# Shaping a nanobody against glutamate-rich protein grpB

The target was glutamate-rich protein grpB from Bacillaceae, or possibly one domain of it.

Target sequence: MHIYIYNSDEWRNNILFRDFLISHEWARKEYRELKERLAITYAFDRVSYTKAKAPFIRKILELARIQ

Starting nanobody, numbered sequentially along the chain: QVQLQESGGGLVQAGGSLRLSCAASGSLSNTNAVGWYRQAPGKQRELVAHSVGGSNTGYADSVKGRFTISRDNAKNTVYLQMNSLKPEDTAVYYCNAVEFRGVSSFEEYWGQGTQVTVSS

Co-folded model of the target and the binder:
Amino acid sequence: MHIYIYNSDEWRNNILFRDFLISHEWARKEYRELKERLAITYAFDRVSYTKAKAPFIRKILELARIQ
Amino acid sequence: QVQLQESGGGLVQAGGSLRLSCAASGSLSNTNAVGWYRQAPGKQRELVAHSVGGSNTGYADSVKGRFTISRDNAKNTVYLQMNSLKPEDTAVYYCNAVEFRGVSSFEEYWGQGTQVTVSS
């Protein structure tokens, strides 16, 4: 049997990111627009799409960690 | 494009206060976050205070209750009031502004830094 263990930092980061977006309408708008642009640019390249979102996500997490 | 310039650093005894200023050459109205980072010798740069979305402030646990970030839109300036300073606060302090409306995921602007040294 294979047991999948989530990294505790990854789980916390997912919650922090979600909660930040819930609390900040401007961040939701900017993330949606970023995703729309990247979906056009990387329509059949899911790896590049995910990689291109990472700087935004990391910056939001940096802001969210001090509240 | 925004250019940032810090001032107000210096040498101060433990328990003292300093007020850092960050003057912006361009409008901060399009920035989604402004903040202060610090970097001590041999350490990674850390976010110590920010103002997000024009009204929400946040502080690192190590500075809560002692540091206050504020903004004067008329002067296009961000401040960090630092009270009850400790030797552990010794670092280069950097002003930072973030704009999420660029062609990339965000634009980030940094000042050149100002040294704060707290003696025991």

All structures and binding effects here were computed, and only experiments could confirm them.

## 1. F100L and G102R

The F100L/G102R mutant was predicted to show weaker binding than the starting design, which served as the current lead. Both edits lay in CDR3, one shrinking an aromatic side chain and the other adding a charge. Neither design settled into a reliable pose, so contacts could not explain the decline.

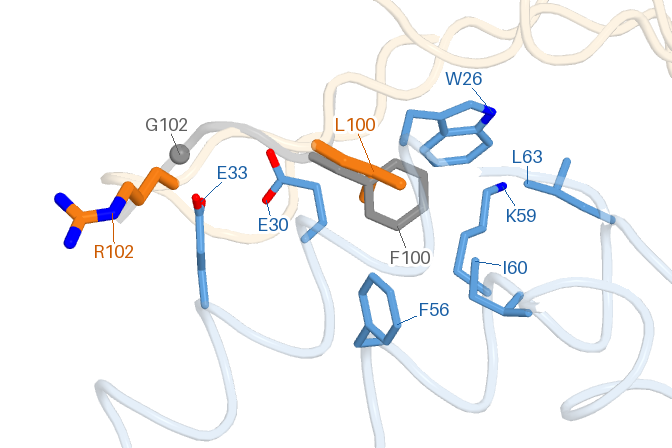
F100L and G102R near target Trp26, Glu30 and Phe56, with old side chains gray, new ones orange and target residues blue. Here and below, any dashes link polar atoms that lie close in one sampled model; the text goes by what most predictions agree on, which may be fewer bonds.

## 2. V52N and Y59F

Under V52N and Y59F, predicted affinity held roughly steady. These CDR2 edits made one side chain polar and stripped a hydroxyl from another. The binder's placement remained uncertain, and the starting design stayed in the lead.

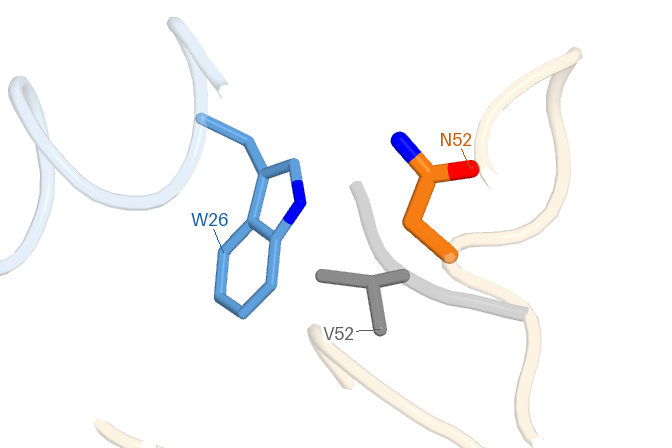
V52N near target Trp26, with the old binder laid onto the new pose.

## 3. R101S and S105A

The R101S/S105A mutant, set against the current lead, was a stronger predicted binder and replaced it. A defined pose now emerged, in which CDR3's Ala105 packed against target Pro55 and Phe56 while Ser101 grazed target Glu30. Removing a long arginine may have let the loop settle, or alanine may have suited the nonpolar patch better than serine. The two contributions could not be separated.

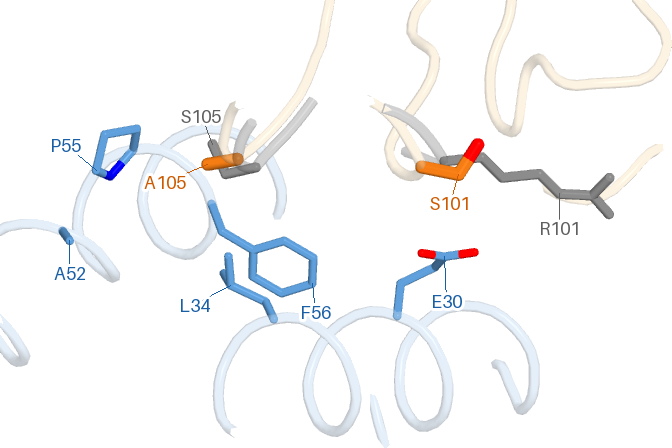
R101S and S105A with target Glu30, Leu34, Pro55 and Phe56.

## 4. A33M, F100W and E108Y

Carrying A33M, F100W and E108Y, the binder was predicted to bind far worse than the current lead. In the lead, CDR1's Ala33 rested on target Leu63, and Phe100 packed among target Trp26, Glu30, Phe56, Lys59, Ile60 and Leu63. Binder Glu108 formed a salt bridge with target Lys59, although it also lay near the like-charged Glu62. The mutant had no dependable pose, perhaps because it enlarged two packed side chains and removed that bridge.

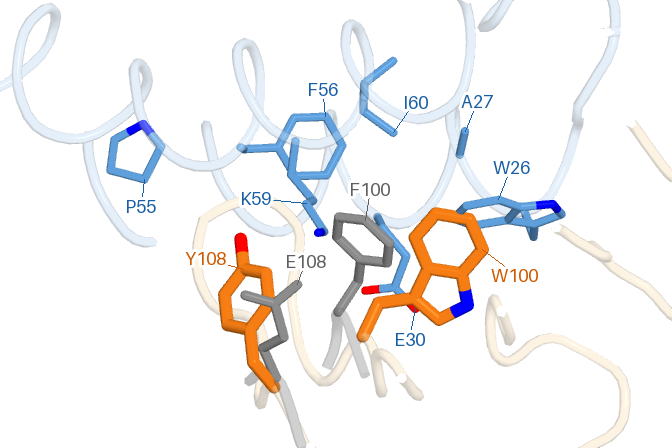
F100W and E108Y laid onto the earlier pose, near target Trp26, Phe56 and Lys59.

## 5. G53W, F100Y and F106E

Bearing G53W, F100Y and F106E, the binder was expected to bind much less strongly. CDR2's Gly53 had only brushed target Trp26, whereas CDR3's Phe106 had packed on target Pro55 and Lys59. No clear pose survived. A hydroxyl in the largely nonpolar site around binder position 100, or a carboxylate against the target's proline, could have been costly to bury, though the added tryptophan was not ruled out.

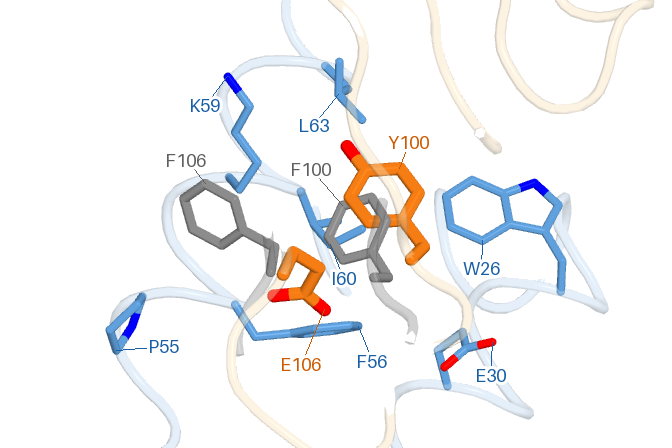
F100Y and F106E laid onto the earlier pose, near target Trp26, Pro55, Phe56 and Lys59.

## 6. F100P and F106N

The F100P/F106N mutant was predicted to show far weaker binding than the current lead. It gave up both CDR3 phenylalanines, which had shared target Lys59, and its placement became uncertain. Proline and asparagine probably offered too little nonpolar surface in return, and proline may also have bent the loop.

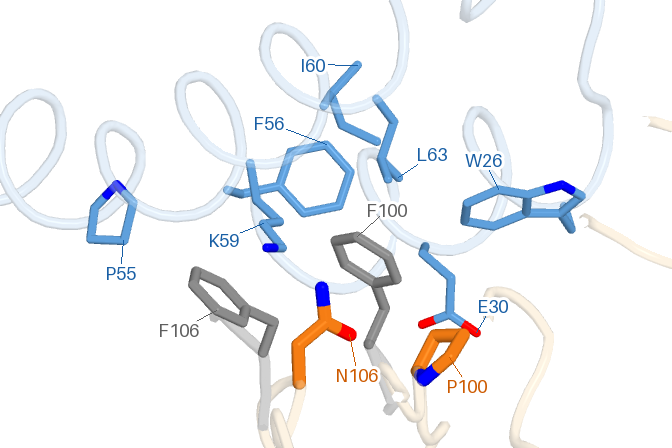
F100P and F106N laid onto the earlier pose, near target Trp26, Pro55, Phe56 and Lys59.

## 7. S101K and G102W

Under S101K and G102W, predicted affinity went down. Binder Ser101 and Gly102 had made only glancing contact with target Glu30 and Arg37, respectively, and the mutant lacked a well-defined pose. Lysine might seem a natural partner for the glutamate, but this stretch of CDR3 may have needed small residues to lie close to the target.

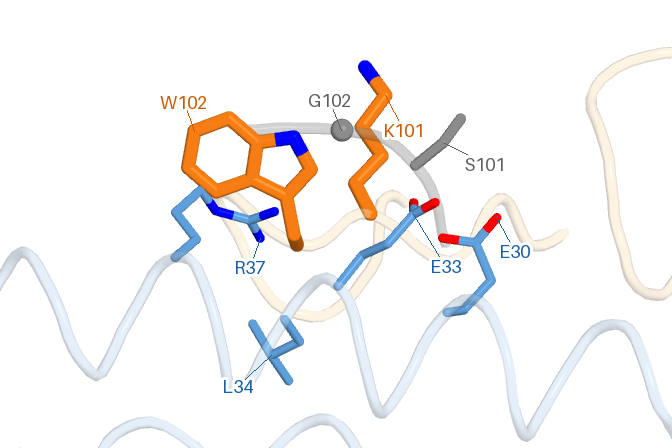
S101K and G102W laid onto the earlier pose, near target Glu30, Glu33, Leu34 and Arg37.

## 8. F100L and S104N

The F100L/S104N mutant, set against the current lead, was a much weaker predicted binder. It could not be placed with confidence. Because binder Ser104 had no persistent target contact, suspicion fell mainly on position 100, where leucine kept the hydrophobicity but lacked the broad ring that had reached target Trp26 and Phe56.

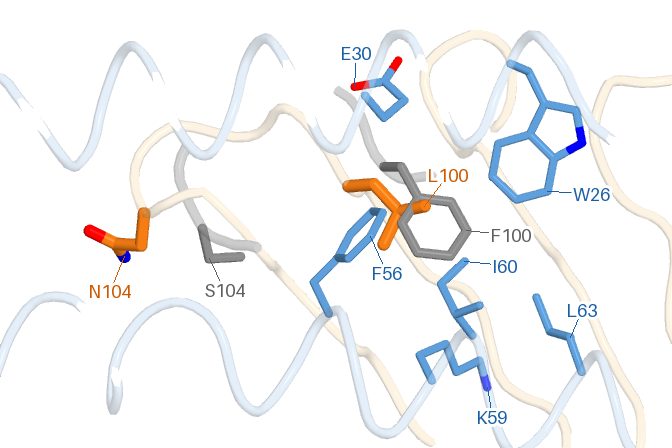
F100L and S104N with target Trp26, Phe56, Ile60 and Leu63.

## 9. G58R and F100Q

Carrying G58R and F100Q, the binder was modelled as binding far worse, with no settled pose. CDR2's Gly58 had lightly touched Ile66 and Gln67 at the end of the target chain. Arginine may have crowded that spot, while glutamine presumably made a poor substitute for Phe100 among the target's hydrophobic side chains.

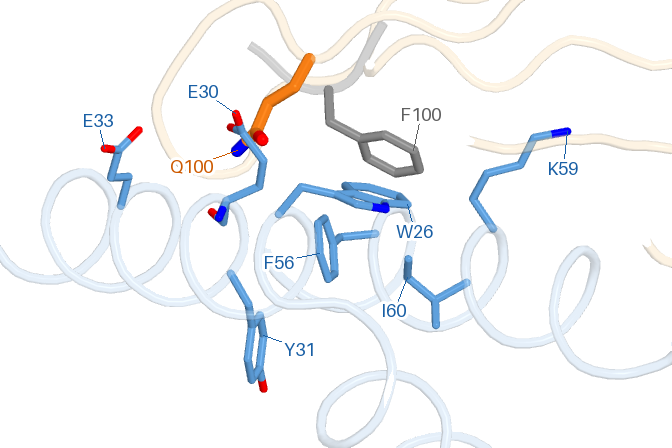
F100Q laid onto the earlier pose, near target Trp26, Glu30, Phe56 and Ile60.

## 10. S101H and F106E

Bearing S101H and F106E, the binder was predicted to hold the target much less strongly. Again the pose became unreliable. Histidine added bulk where Ser101 had skimmed target Glu30, and glutamate replaced the ring lying on target Pro55 and Lys59. Both F106E mutants fared badly despite the nearby lysine, suggesting that nonpolar packing mattered more here than charge pairing.

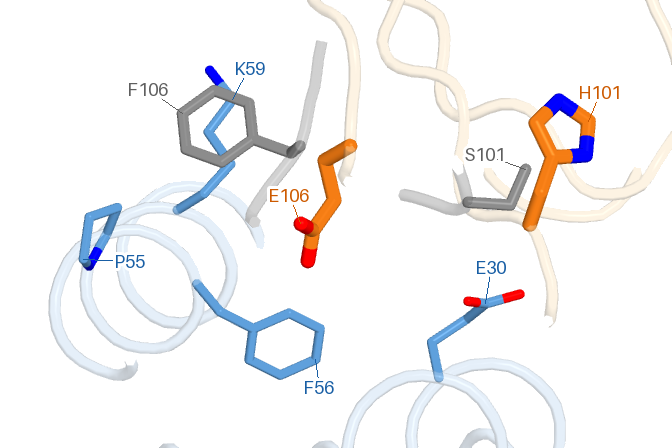
S101H and F106E laid onto the earlier pose, near target Glu30, Pro55, Phe56 and Lys59.

## 11. G53K

The G53K mutant was predicted to show far stronger binding than the current lead, and took its place. Where glycine had scarcely reached target Trp26, Lys53 packed against it and hydrogen-bonded to it through the binder's backbone. Binder Ser55 also gained a hydrogen bond to target His24. The benefit probably came from anchoring CDR2, with lysine's long hydrocarbon stem well suited to lie against an indole ring. It came despite the loss of binder Tyr37's hydrogen bond to target Lys59 and binder Val52's packing on Trp26.

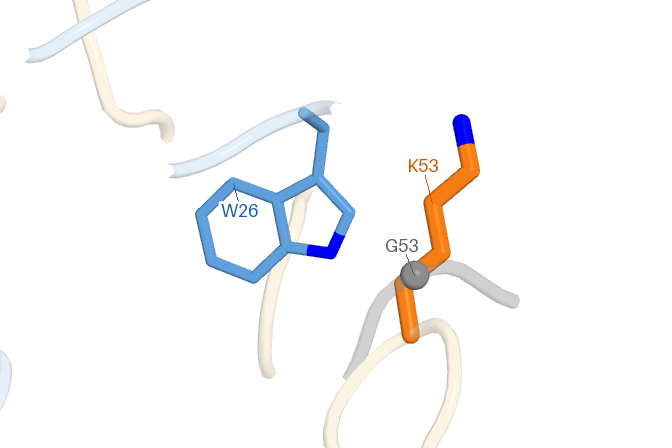
G53K with target Trp26.

## 12. N56S and F106V

Under N56S and F106V, predicted affinity went up, and this mutant became the current lead. Binder position 56 made no lasting contact before or after, while Val106 preserved the packing on target Pro55 and Lys59. In the framework, Tyr37 regained its hydrogen bond to target Lys59 and Leu47 came to rest on target Leu63, although binder Ala105 lost its packing on target Phe56. A more compact nonpolar residue may have let the framework approach, but valine's effect was not isolated.

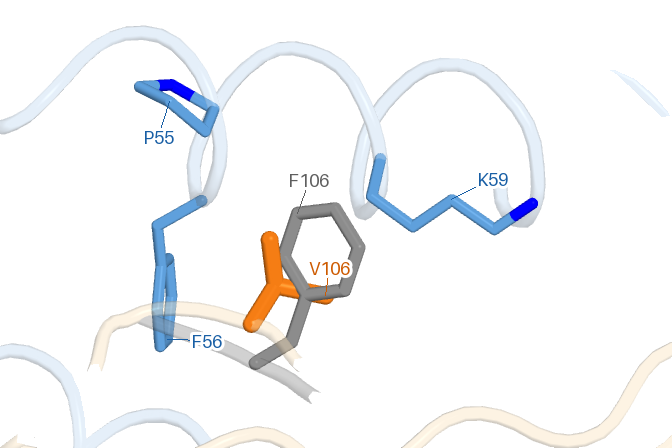
F106V with target Pro55, Phe56 and Lys59.

## 13. G102R

The G102R mutant, set against the current lead, was a far weaker predicted binder. The backbone of binder Gly102 had hydrogen-bonded to target Glu30 and Arg37. Arg102 kept only the Arg37 bond and formed a salt bridge with target Glu33, but approached the like-charged target Lys29. Binder Phe100 gained packing on Glu30, while framework Lys64 lost its hydrogen bond to the backbone of target Gln67. The new salt bridge apparently could not repay the lost bonds and the repulsion.

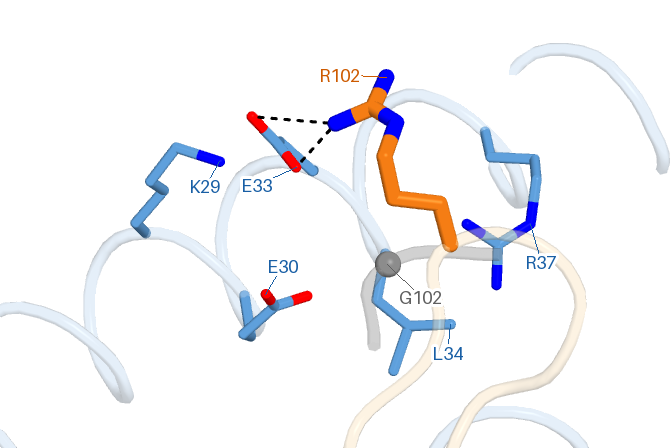
G102R with target Lys29, Glu30, Glu33 and Arg37.

## 14. T57N and G58P

Carrying T57N and G58P, the binder was expected to bind far worse than the current lead. Both CDR2 residues had brushed target Gln67, and Gly58 had also touched Ile66. Such light contacts hardly explained why the mutant lost its defined pose. Proline, which restricts the backbone and cannot donate a hydrogen bond, may have distorted this part of the binder.

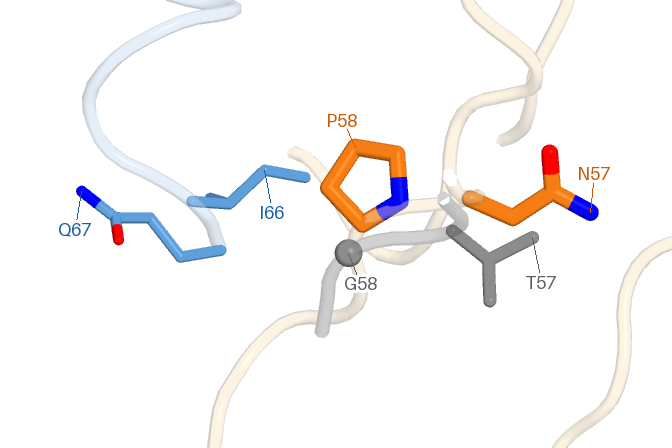
T57N and G58P with target Ile66 and Gln67.

## 15. F100H and S101E

Bearing F100H and S101E, the binder was computed to bind much less strongly. His100 merely grazed target Glu30, abandoning phenylalanine's packing on Trp26, Phe56, Lys59, Ile60 and Leu63. Binder Glu101 made a backbone hydrogen bond to Glu30 but sat near the like-charged target Glu33, and Gly102 lost its own bond to Glu30. New contacts from binder Asn32 to Glu30 and Val52 to Trp26 seemed poor compensation for vacating the hydrophobic site.

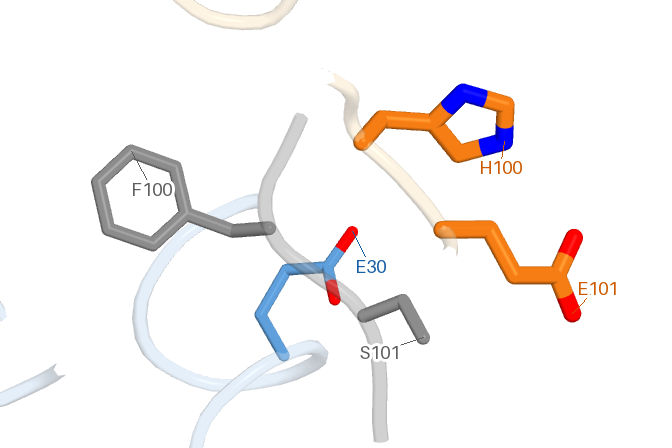
F100H and S101E near target Glu30, with the old binder laid onto the new pose.

## 16. T57Q, F100M and S101G

The T57Q/F100M/S101G mutant was predicted to show weaker binding than the current lead. Gln57 touched target Gln67 as lightly as threonine had. Met100 retained most of phenylalanine's partners but missed target Leu63, which binder Leu47 also released. Gly101 gave up serine's faint contacts with target Leu34 and Phe56, and Gly102 again lost its bond to target Glu30. Flexible, nonpolar methionine appeared to be only a partial stand-in for the ring.

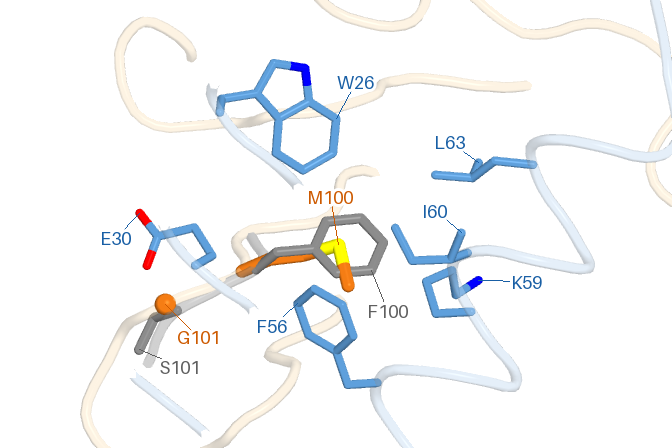
F100M and S101G with target Trp26, Glu30, Phe56 and Leu63.

## 17. Y59S, S104T and A105G

Under Y59S, S104T and A105G, predicted affinity rose, making this the current lead. Binder Tyr59's backbone hydrogen bond with the backbone of target Gln67 gave way to light contact with Ile66 and Gln67. Thr104 lost serine's slight touch on target Arg37, and Gly105 only skimmed target Leu34 and Phe56, where alanine had packed on Leu34. These thinner contacts did not explain the gain, though glycine may have eased the shape of CDR3.

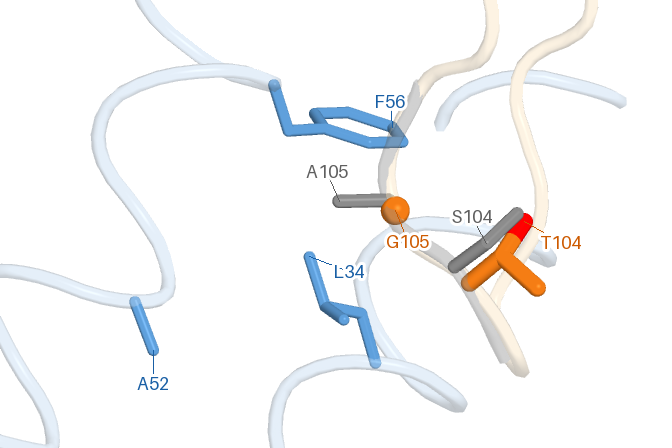
A105G and S104T with target Leu34, Ala52 and Phe56.

## 18. G102R and G105A

The G102R/G105A mutant, set against the current lead, was a much weaker predicted binder. Position 102 traded its backbone hydrogen bond to target Glu30 for one to Arg37, and both Ala105 and Val106 of the binder lost touch with target Phe56. Binder Ser59 gained a backbone bond with target Gln67, and Phe100 added packing on Glu30. Since G102R had been damaging alone, it was the likelier cause.

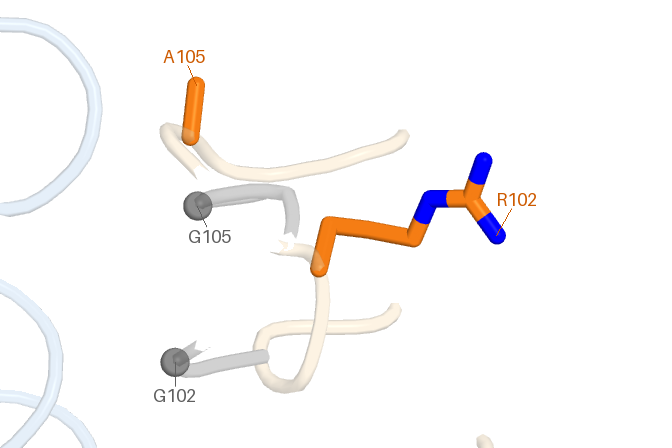
G102R and G105A, with the old binder laid onto the new pose and no target residue close enough to draw.

## 19. G54P

Carrying G54P, the binder was predicted to bind about as well as the current lead, which was retained. CDR2's Gly54 had grazed target His24, and proline brushed Trp26 as well. Binder Val52 gained packing on Trp26 and lost it on target Leu63, while Lys53 lost its packing on Trp26 and Ser55 its bond to His24. The loop seemed to have rearranged its contacts without net benefit.

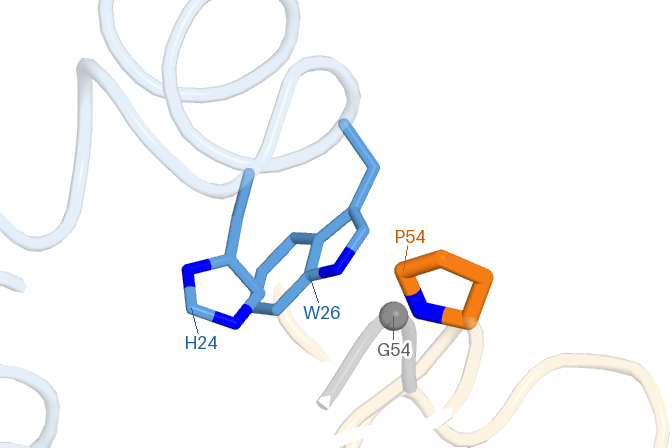
G54P with target His24 and Trp26.

## What the target asks of a binder

The best design overall was mutant 17, predicted to bind far better than the start and with a confidently modelled interface. Relative to the start, it carried G53K, N56S, Y59S, R101S, S104T, S105G and F106V.

Final sequence: QVQLQESGGGLVQAGGSLRLSCAASGSLSNTNAVGWYRQAPGKQRELVAHSVKGSSTGSADSVKGRFTISRDNAKNTVYLQMNSLKPEDTAVYYCNAVEFSGVTGVEEYWGQGTQVTVSS

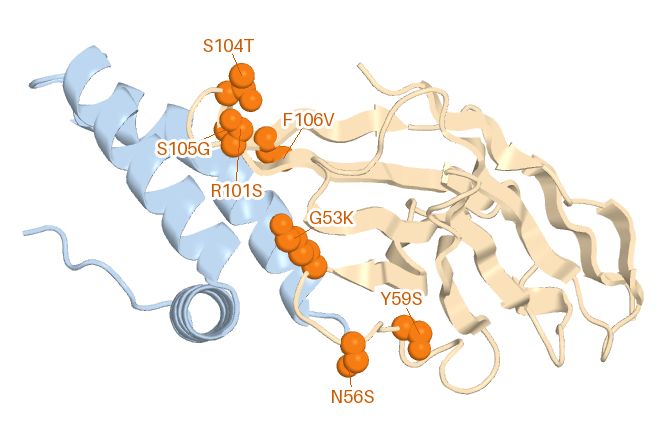
The final complex, with the target pale blue, the binder pale orange and side chains that differ from the start as orange spheres.

The predictions favored phenylalanine at binder position 100, packed among target Trp26, Phe56, Lys59, Ile60 and Leu63. Every mutant that replaced it fared worse, although each carried other edits too. Nearby, they favored a nonpolar residue such as Val106 on target Pro55, Phe56 and Lys59, and small residues at positions 101, 102 and 105, with Gly102's backbone bonded to target Glu30.

In CDR2, the clearest predicted gain came from Lys53 against target Trp26, supported by Ser55's hydrogen bond to His24. Binder Ala33, Leu47, His50 and Val52 surrounded target Leu63. Polar groups completed the modelled interface: binder Glu108 and Tyr37 engaged target Lys59, while His50 and Lys64 bonded to the backbone near the target's C-terminus.

The predictions argued most directly against arginine at binder position 102. From combined edits, they also discouraged polar side chains at 100 and 106, large ones at 101, and arginine or proline at 58. Overall, they favored preserving hydrophobic packing and backbone hydrogen bonds over adding charges to match the target's.